Side-chain replacements in a minibinder against an eL8-family ribosomal protein domain

A lysine on one of the target's helices reaches across the binding site, where it meets both an acidic side chain and the backbone of an 87-residue minibinder. The target is a ribosomal protein eL8/eL30/eS12/Gadd45 domain-containing protein from the Terrabacteria group. Every structure and outcome here is computed, and none is measured.

Target sequence: MNNLGLAYRARKLTYGTTNVIKSIRDGSAKLIIIARDASDNTKKKITDKCKYYDIPFKIEFISAEISNAIGKKNIMVVSILDSGFKEMLL

Starting binder: NSNLTPALAAYLEKELGKRLKKIVKENDPKDPGVIMATALMLQDTIKEYGITFEDMYQVMEGVTDNSYSDKLDDFAVDAMTILAKLQ

Co-folded model of the target and the binder:
């Protein structure tokens, strides 16, 4: 979980469905992480976008873990914007 | 600090969700003029309720989280992208 916090502080992480979709569409996303406790709708729409745009993704952690790592509440999905952090999180 | 109470957030999420669905149904959601007009409507809503851009972002996350439409989701992303530039 330390690597999510590091990525956030380095400005190499964006979060939330809207920002994540934007990052997938504009090619800045390197890896998507979706919380295990995200709704089925959220998992489906994000993974469908990832597959369409050929962006790798993982379903990993729970919302509480992700949220705590970046100092936010109710975060279900994040986008890693840097290949180095992507490799650390794979 | 924010004027965005849970009740106001729920109301705006419902209301803006309805408006965006109508806009997307009645217009070309890729038309730059439609996207700009929607961003300006969101800016007016920020002013009307005395909320922040971050509050509106939270509301619009709720709209997309409850959406089953890629067209609506993409439109919301485009409108919010313009809105962010208006700040």

That lysine, Lys45, forms a basic patch with the target's Arg25 and Lys49, facing Asp73, Asp74 and Asp78 on binder helix 4. Binder helix 3 meets the target's Gly16 to Asn19, where a loop enters a helix. Each step makes one or two replacements in the parent sequence, meaning the best binder so far.

How do D65G and D74W together change affinity for the target? They are predicted to lower it. In the parent sequence, Asp74 forms salt bridges with the target's Arg25 and Lys49, and Asp65 makes a backbone hydrogen bond with its Asn41. The variant has no reliable bound structure. Lost charge, tryptophan's bulk or glycine's flexibility could each be responsible.

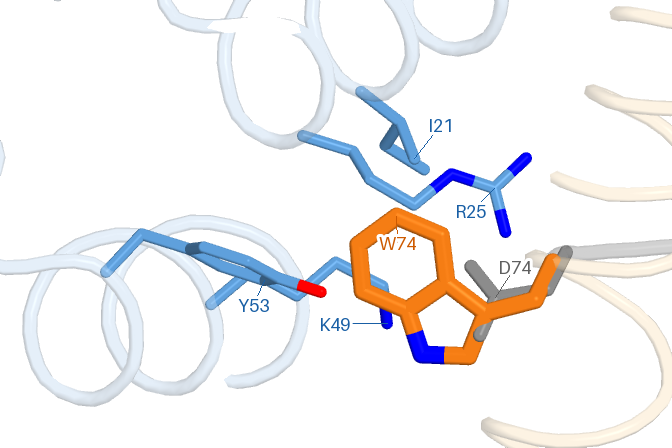
D74W near Arg25, Lys49 and Tyr53, with the old side chain gray, the new one orange and target residues blue. Each close-up shows one of several predicted models, with close polar atoms joined by dashes; the description keeps to bonds found in a majority of the models.

Suppose the budget covers only variants that improve binding: does M60I with D73E qualify? It doesn't; predicted binding goes down. Binder Met60 only grazes the target's Thr18, while Asp73 pairs with its Lys45. Glutamate keeps the charge but extends it, and isoleucine branches close to the helix backbone. With the variant's placement uncertain, contacts cannot say which matters.

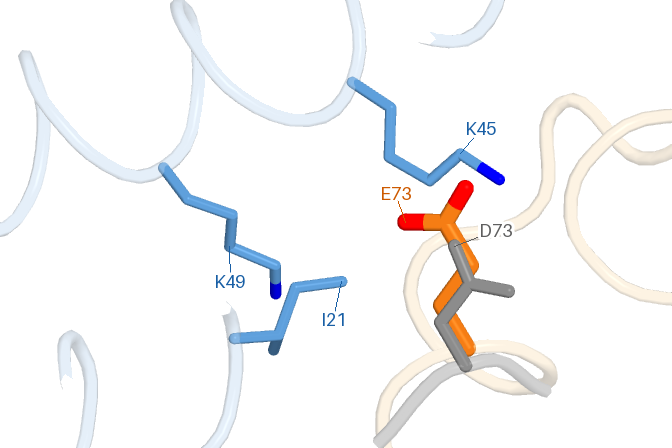
D73E beside the target's Ile21, Lys45 and Lys49.

Is the variant with Y68S and V77Y worth pursuing? No, it is expected to bind worse. Binder Val77 nestles among the target's Thr18, Ile21 and Lys22, and binder Tyr68 rests against target Asn41. No dependable arrangement emerges afterward, possibly because a tyrosine ring is too large for the space valine fills.

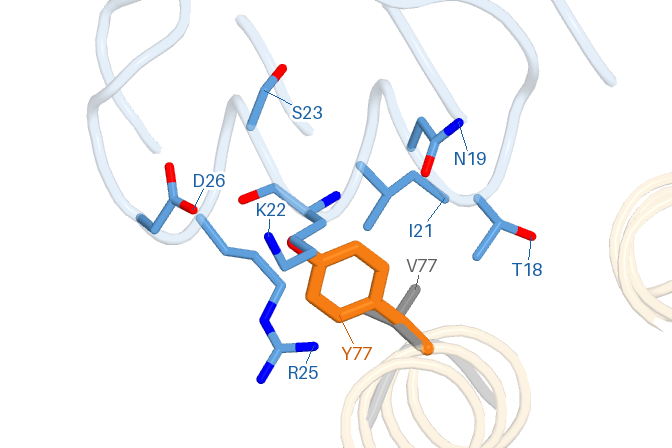
V77Y laid onto the parent's pose, near the target's Thr18, Ile21 and Lys22.

Which binds more tightly, the E61D variant or the parent sequence? The variant does, by a large predicted margin. Both acids, on binder helix 3, lie against the target's Gly16 and Thr17 and hydrogen bond to the backbone of Thr17 and Thr18 and to the Thr18 side chain. Binder Tyr57 loses a bond to the backbone of target Asn19, so the contacts do not explain the gain. A carboxylate suits the exposed amides at the start of a helix, and the shorter aspartate may sit there with less strain. E61D is carried forward.

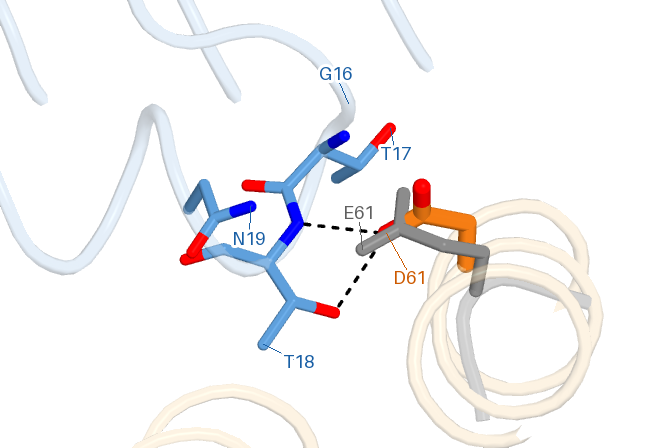
E61D against the target's Gly16, Thr17, Thr18 and Asn19.

What do E54M and V77L do to affinity? They lower it sharply in the prediction, and the binder finds no settled position. Methionine cannot reproduce binder Glu54's salt bridge to target Lys72 and is a poor substitute in its hydrogen bond to target Tyr15. Leucine may also overfill the space around binder Val77.

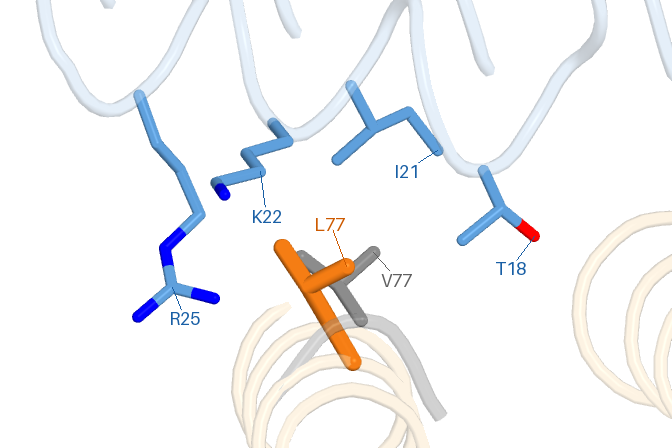
V77L among the target's Thr18, Ile21, Lys22 and Arg25.

Does D73I with D78N earn a place in a budget reserved for better binders? It doesn't; computed binding falls steeply. The parent's aspartates pair with the target's Lys45 and Arg25, respectively. The variant cannot be placed with confidence, plausibly because helix 4 loses much of the charge that matches the basic patch.

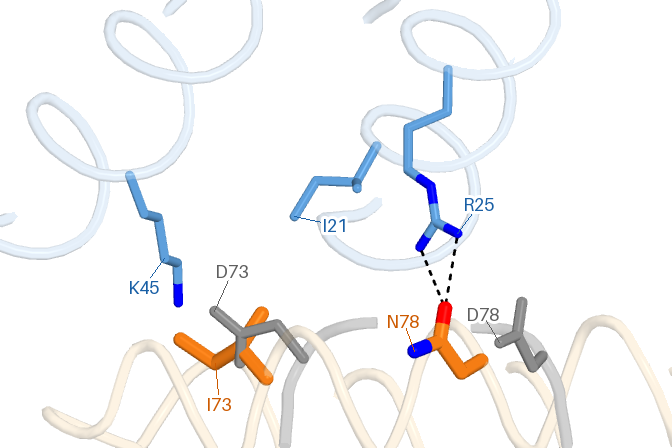
D73I and D78N with the target's Ile21, Arg25 and Lys45.

Is D73N with D74A worth taking further? No, it is predicted to bind far worse, with no trustworthy bound structure. Asparagine keeps roughly the shape of aspartate, but neither new residue can form the parent's salt bridges to the target's Lys45, Arg25 and Lys49. This suggests that charge matters here.

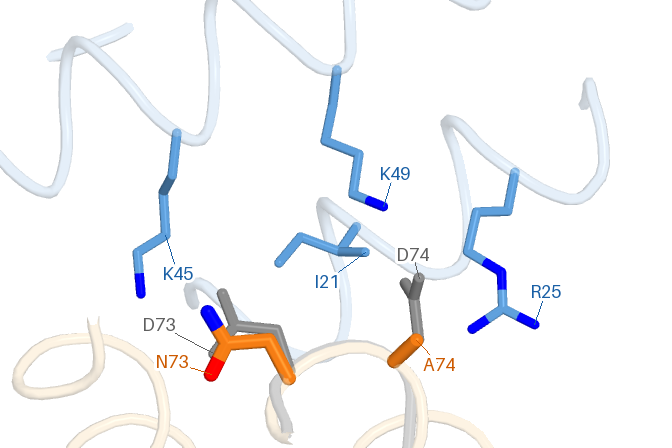
D73N and D74A laid onto the parent's pose, near the target's Arg25, Lys45 and Lys49.

Between the parent sequence and a variant with D73Y and T81E, which holds the target more tightly? The parent does, by a wide computed margin. Tyrosine removes the charge that pairs with target Lys45, and glutamate replaces a threonine resting on target Lys22. The new acid might have suited that lysine, but the modelled complex is too uncertain to show it.

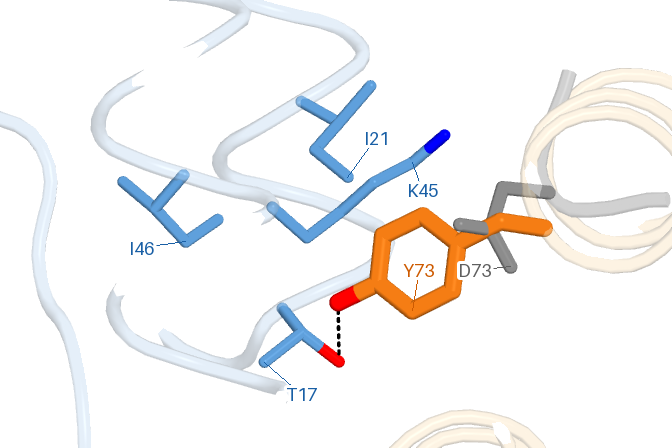
D73Y near the target's Thr17, Ile21, Lys45 and Ile46.

How does affinity respond to Y68H with D73M? It is predicted to drop. In the binder's loop, His68 keeps tyrosine's contact with target Asn41 and adds a hydrogen bond. Binder Met73 lies against the target's Ile21, Lys45 and Lys49, but the salt bridge is gone, and binder Asp74 stops packing against target Arg25. Nonpolar contact seems a poor trade for the charge pair.

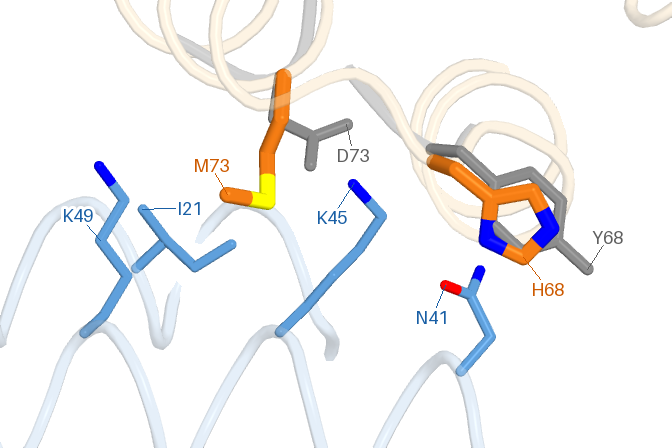
D73M and Y68H with the target's Ile21, Asn41, Lys45 and Lys49.

If only improvements can be funded, does E54I with Y57N qualify? It doesn't; modelled binding goes far down. In the parent sequence, Glu54 engages the target's Tyr15 and Lys72, while Tyr57 covers its Thr18 and Asn19 and hydrogen bonds to the latter. The variant's position is unresolved, so neither replacement can be blamed alone.

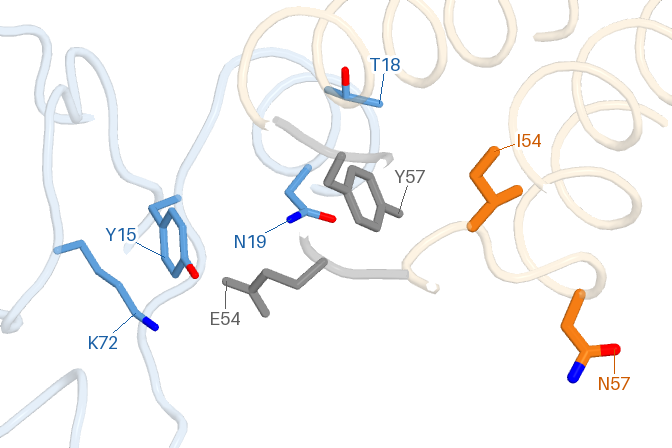
E54I and Y57N laid onto the parent's pose, near the target's Tyr15, Thr18, Asn19 and Lys72.

Is Y57A worth pursuing? Not for binding, which is predicted to stay about the same. Alanine gives up tyrosine's contacts with the target's Thr18 and Asn19 and makes no lasting ones of its own. The ring therefore appears dispensable, which casts some suspicion on E54I in the previous step. The parent sequence stays.

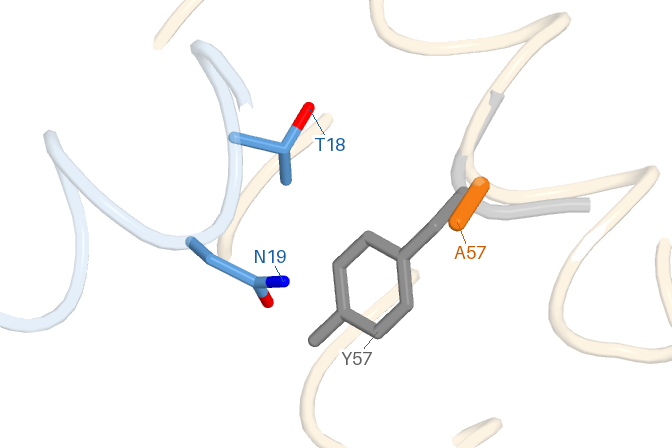
Y57A beside the target's Thr18 and Asn19.

Compare E54Y plus D78Q with the parent sequence: which binds more tightly? The parent is strongly favored in the prediction. The replacements remove the acids that pair with the target's Lys72 and Arg25, and no convincing complex results. Weaker electrostatic attraction is a likely cause, though the two positions are not separated.

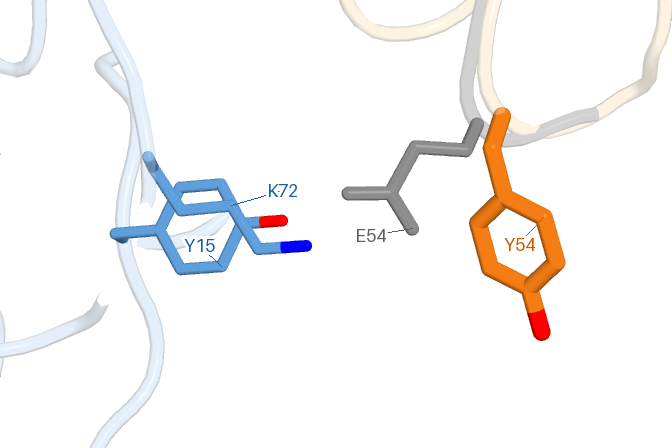
E54Y beside the target's Tyr15 and Lys72.

How do Y57H and T64V change affinity? They are predicted to raise it greatly. On binder helix 3, Val64 keeps the backbone hydrogen bond to target Lys45 and, with a methyl in place of threonine's hydroxyl, now presses against the target's Thr17 and Thr18. Binder His57 hydrogen bonds to the target's Thr18 and Asn19. Elsewhere, binder Asp65 gains a bond to target Thr42, and binder Met80 loses contact with Thr18. Better nonpolar packing and the new hydrogen bonds may both contribute, and both replacements are carried forward.

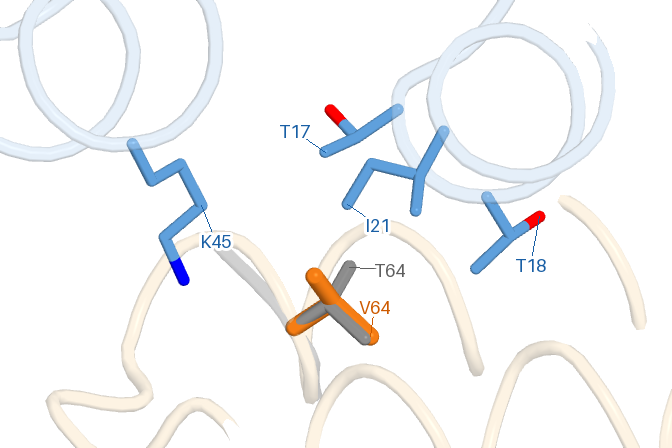
T64V among the target's Thr17, Thr18, Ile21 and Lys45.

Does D61H qualify for a budget limited to tighter binders? It doesn't; expected binding falls a long way. Histidine still bonds to target Thr18 but loses aspartate's packing and backbone bond with Thr17, and binder Glu54 loses its bond to target Tyr15. A bulky, mostly neutral ring probably caps this helix end less well than a small carboxylate.

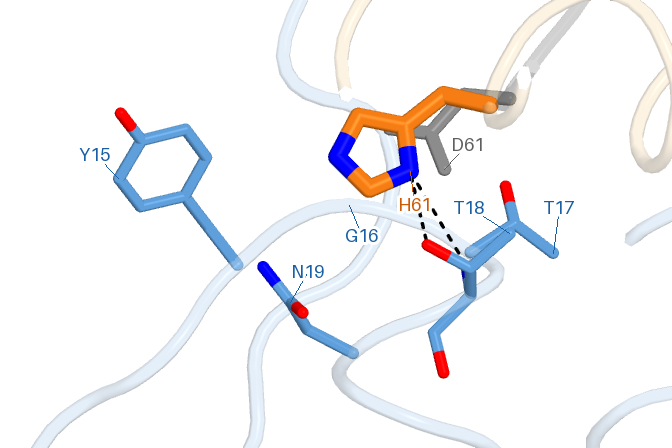
D61H against the target's Gly16, Thr17 and Thr18.

Does E54M with D73E deserve follow-up? No, it binds far worse in the model. Binder Met54 merely brushes target Tyr15 and has no salt bridge to Lys72. Binder Glu73 still pairs with target Lys45, but binder Asp65 loses its bond to target Thr42. Either the missing charge or a shift caused by the longer acid could account for the loss.

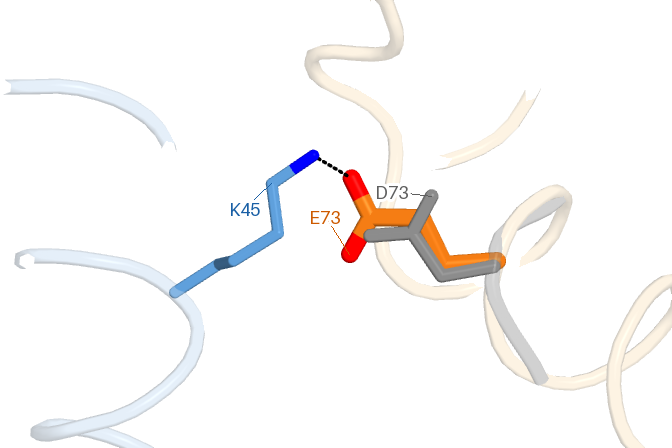
D73E beside the target's Lys45.

Which is the tighter binder, the parent sequence or the variant with Y68D and T81S? Neither; their predictions look equivalent, and the parent stays. Binder Asp68 gives up the ring's contact with target Asn41, while binder Ser81 still touches target Lys22. Unless the effects cancel, neither the ring nor threonine's methyl contributes much.

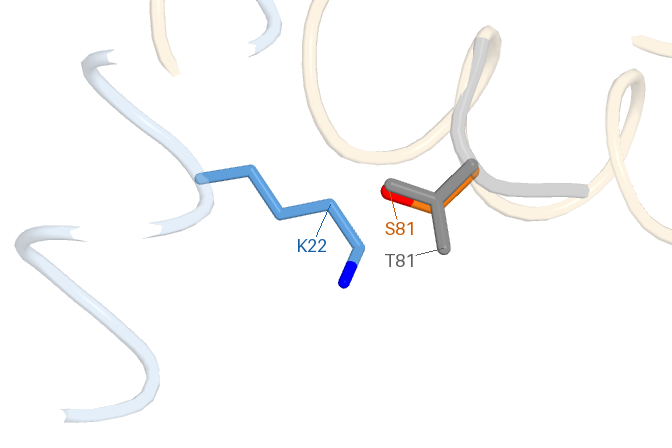
T81S beside the target's Lys22.

What does D73Q do to affinity? It is predicted to lower it greatly. Glutamine still touches target Lys45 but cannot form the salt bridge. Binder Asp65 gains a backbone bond with that lysine and loses its bond to target Thr42, and binder Ser67 loses its backbone bond with target Asn41. Because this replacement comes alone, it is good evidence that the position needs its acid.

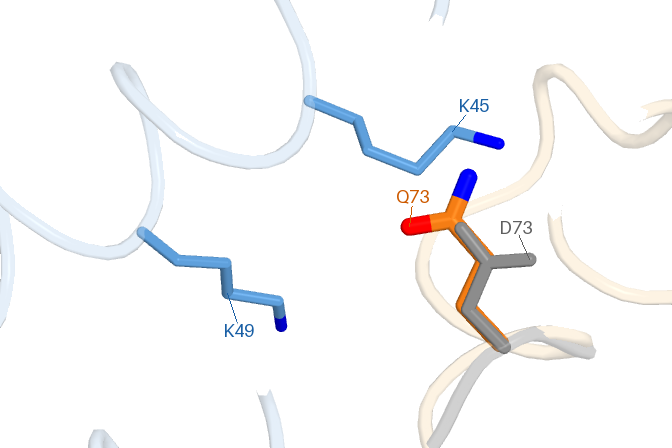
D73Q near the target's Lys45 and Lys49.

With funds only for improved binding, does H57Q with Y68H qualify? It does; predicted binding goes up. Binder Gln57 gives up histidine's hydrogen bonds and only skims target Asn19, binder His68 rests on target Asn41 as tyrosine does, and binder Glu54 loses its bond to target Tyr15. These contacts do not explain the gain, and neither replacement can claim it alone. Both are kept.

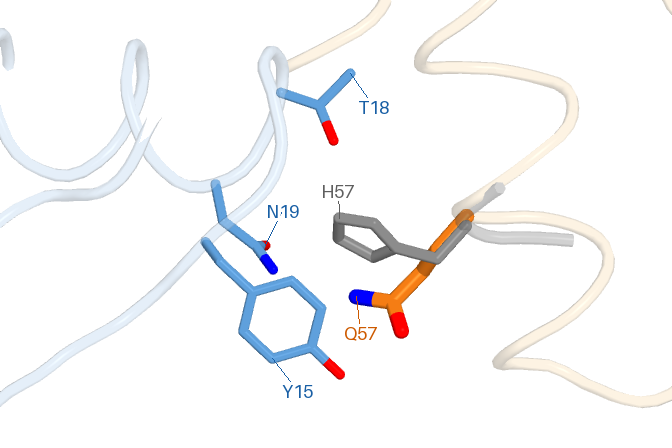
H57Q near the target's Tyr15, Thr18 and Asn19.

The best design overall carries Y57Q, E61D, T64V and Y68H. Its interface is confidently modelled, and it is predicted to bind far better than the starting binder.

Final sequence: NSNLTPALAAYLEKELGKRLKKIVKENDPKDPGVIMATALMLQDTIKEYGITFEDMQQVMDGVVDNSHSDKLDDFAVDAMTILAKLQ

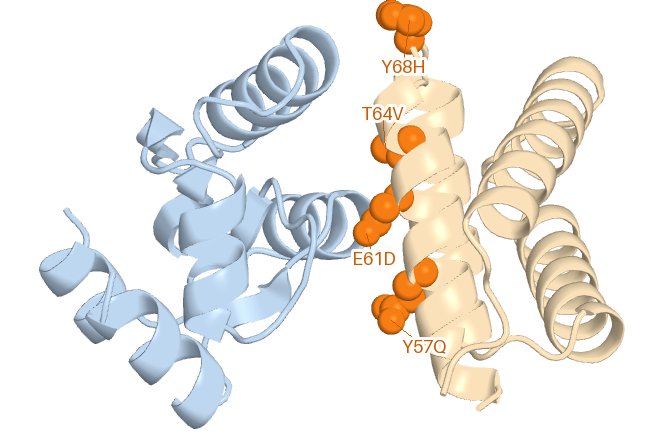
The whole final complex, with the target pale blue, the binder pale orange and side chains that differ from the start as orange spheres.

The predictions favor a binder with short acids in two places. Asp61 meets the backbone of the target's Thr17 and Thr18 and does far better than glutamate or histidine. Asp73 pairs with target Lys45, and every variant that replaces it ranks lower. In the final model, binder Asp70, Asp74 and Asp78 complete the acidic face opposite the target's Arg25 and Lys49. Keeping acids at binder positions 54, 74 and 78 also looks prudent, although that evidence comes only from paired replacements.

Near target Thr18, the favored design has compact nonpolar side chains, Val64 and Val77, while its Asp65 and Ser67 supply hydrogen bonds around target Asn41. Binder positions 57, 68 and 81 appear more tolerant, and hold glutamine, histidine and threonine in the best design. The predictions argue against neutralizing the acidic face, lengthening the aspartates at 61 and 73 and, less certainly, adding bulk at 77.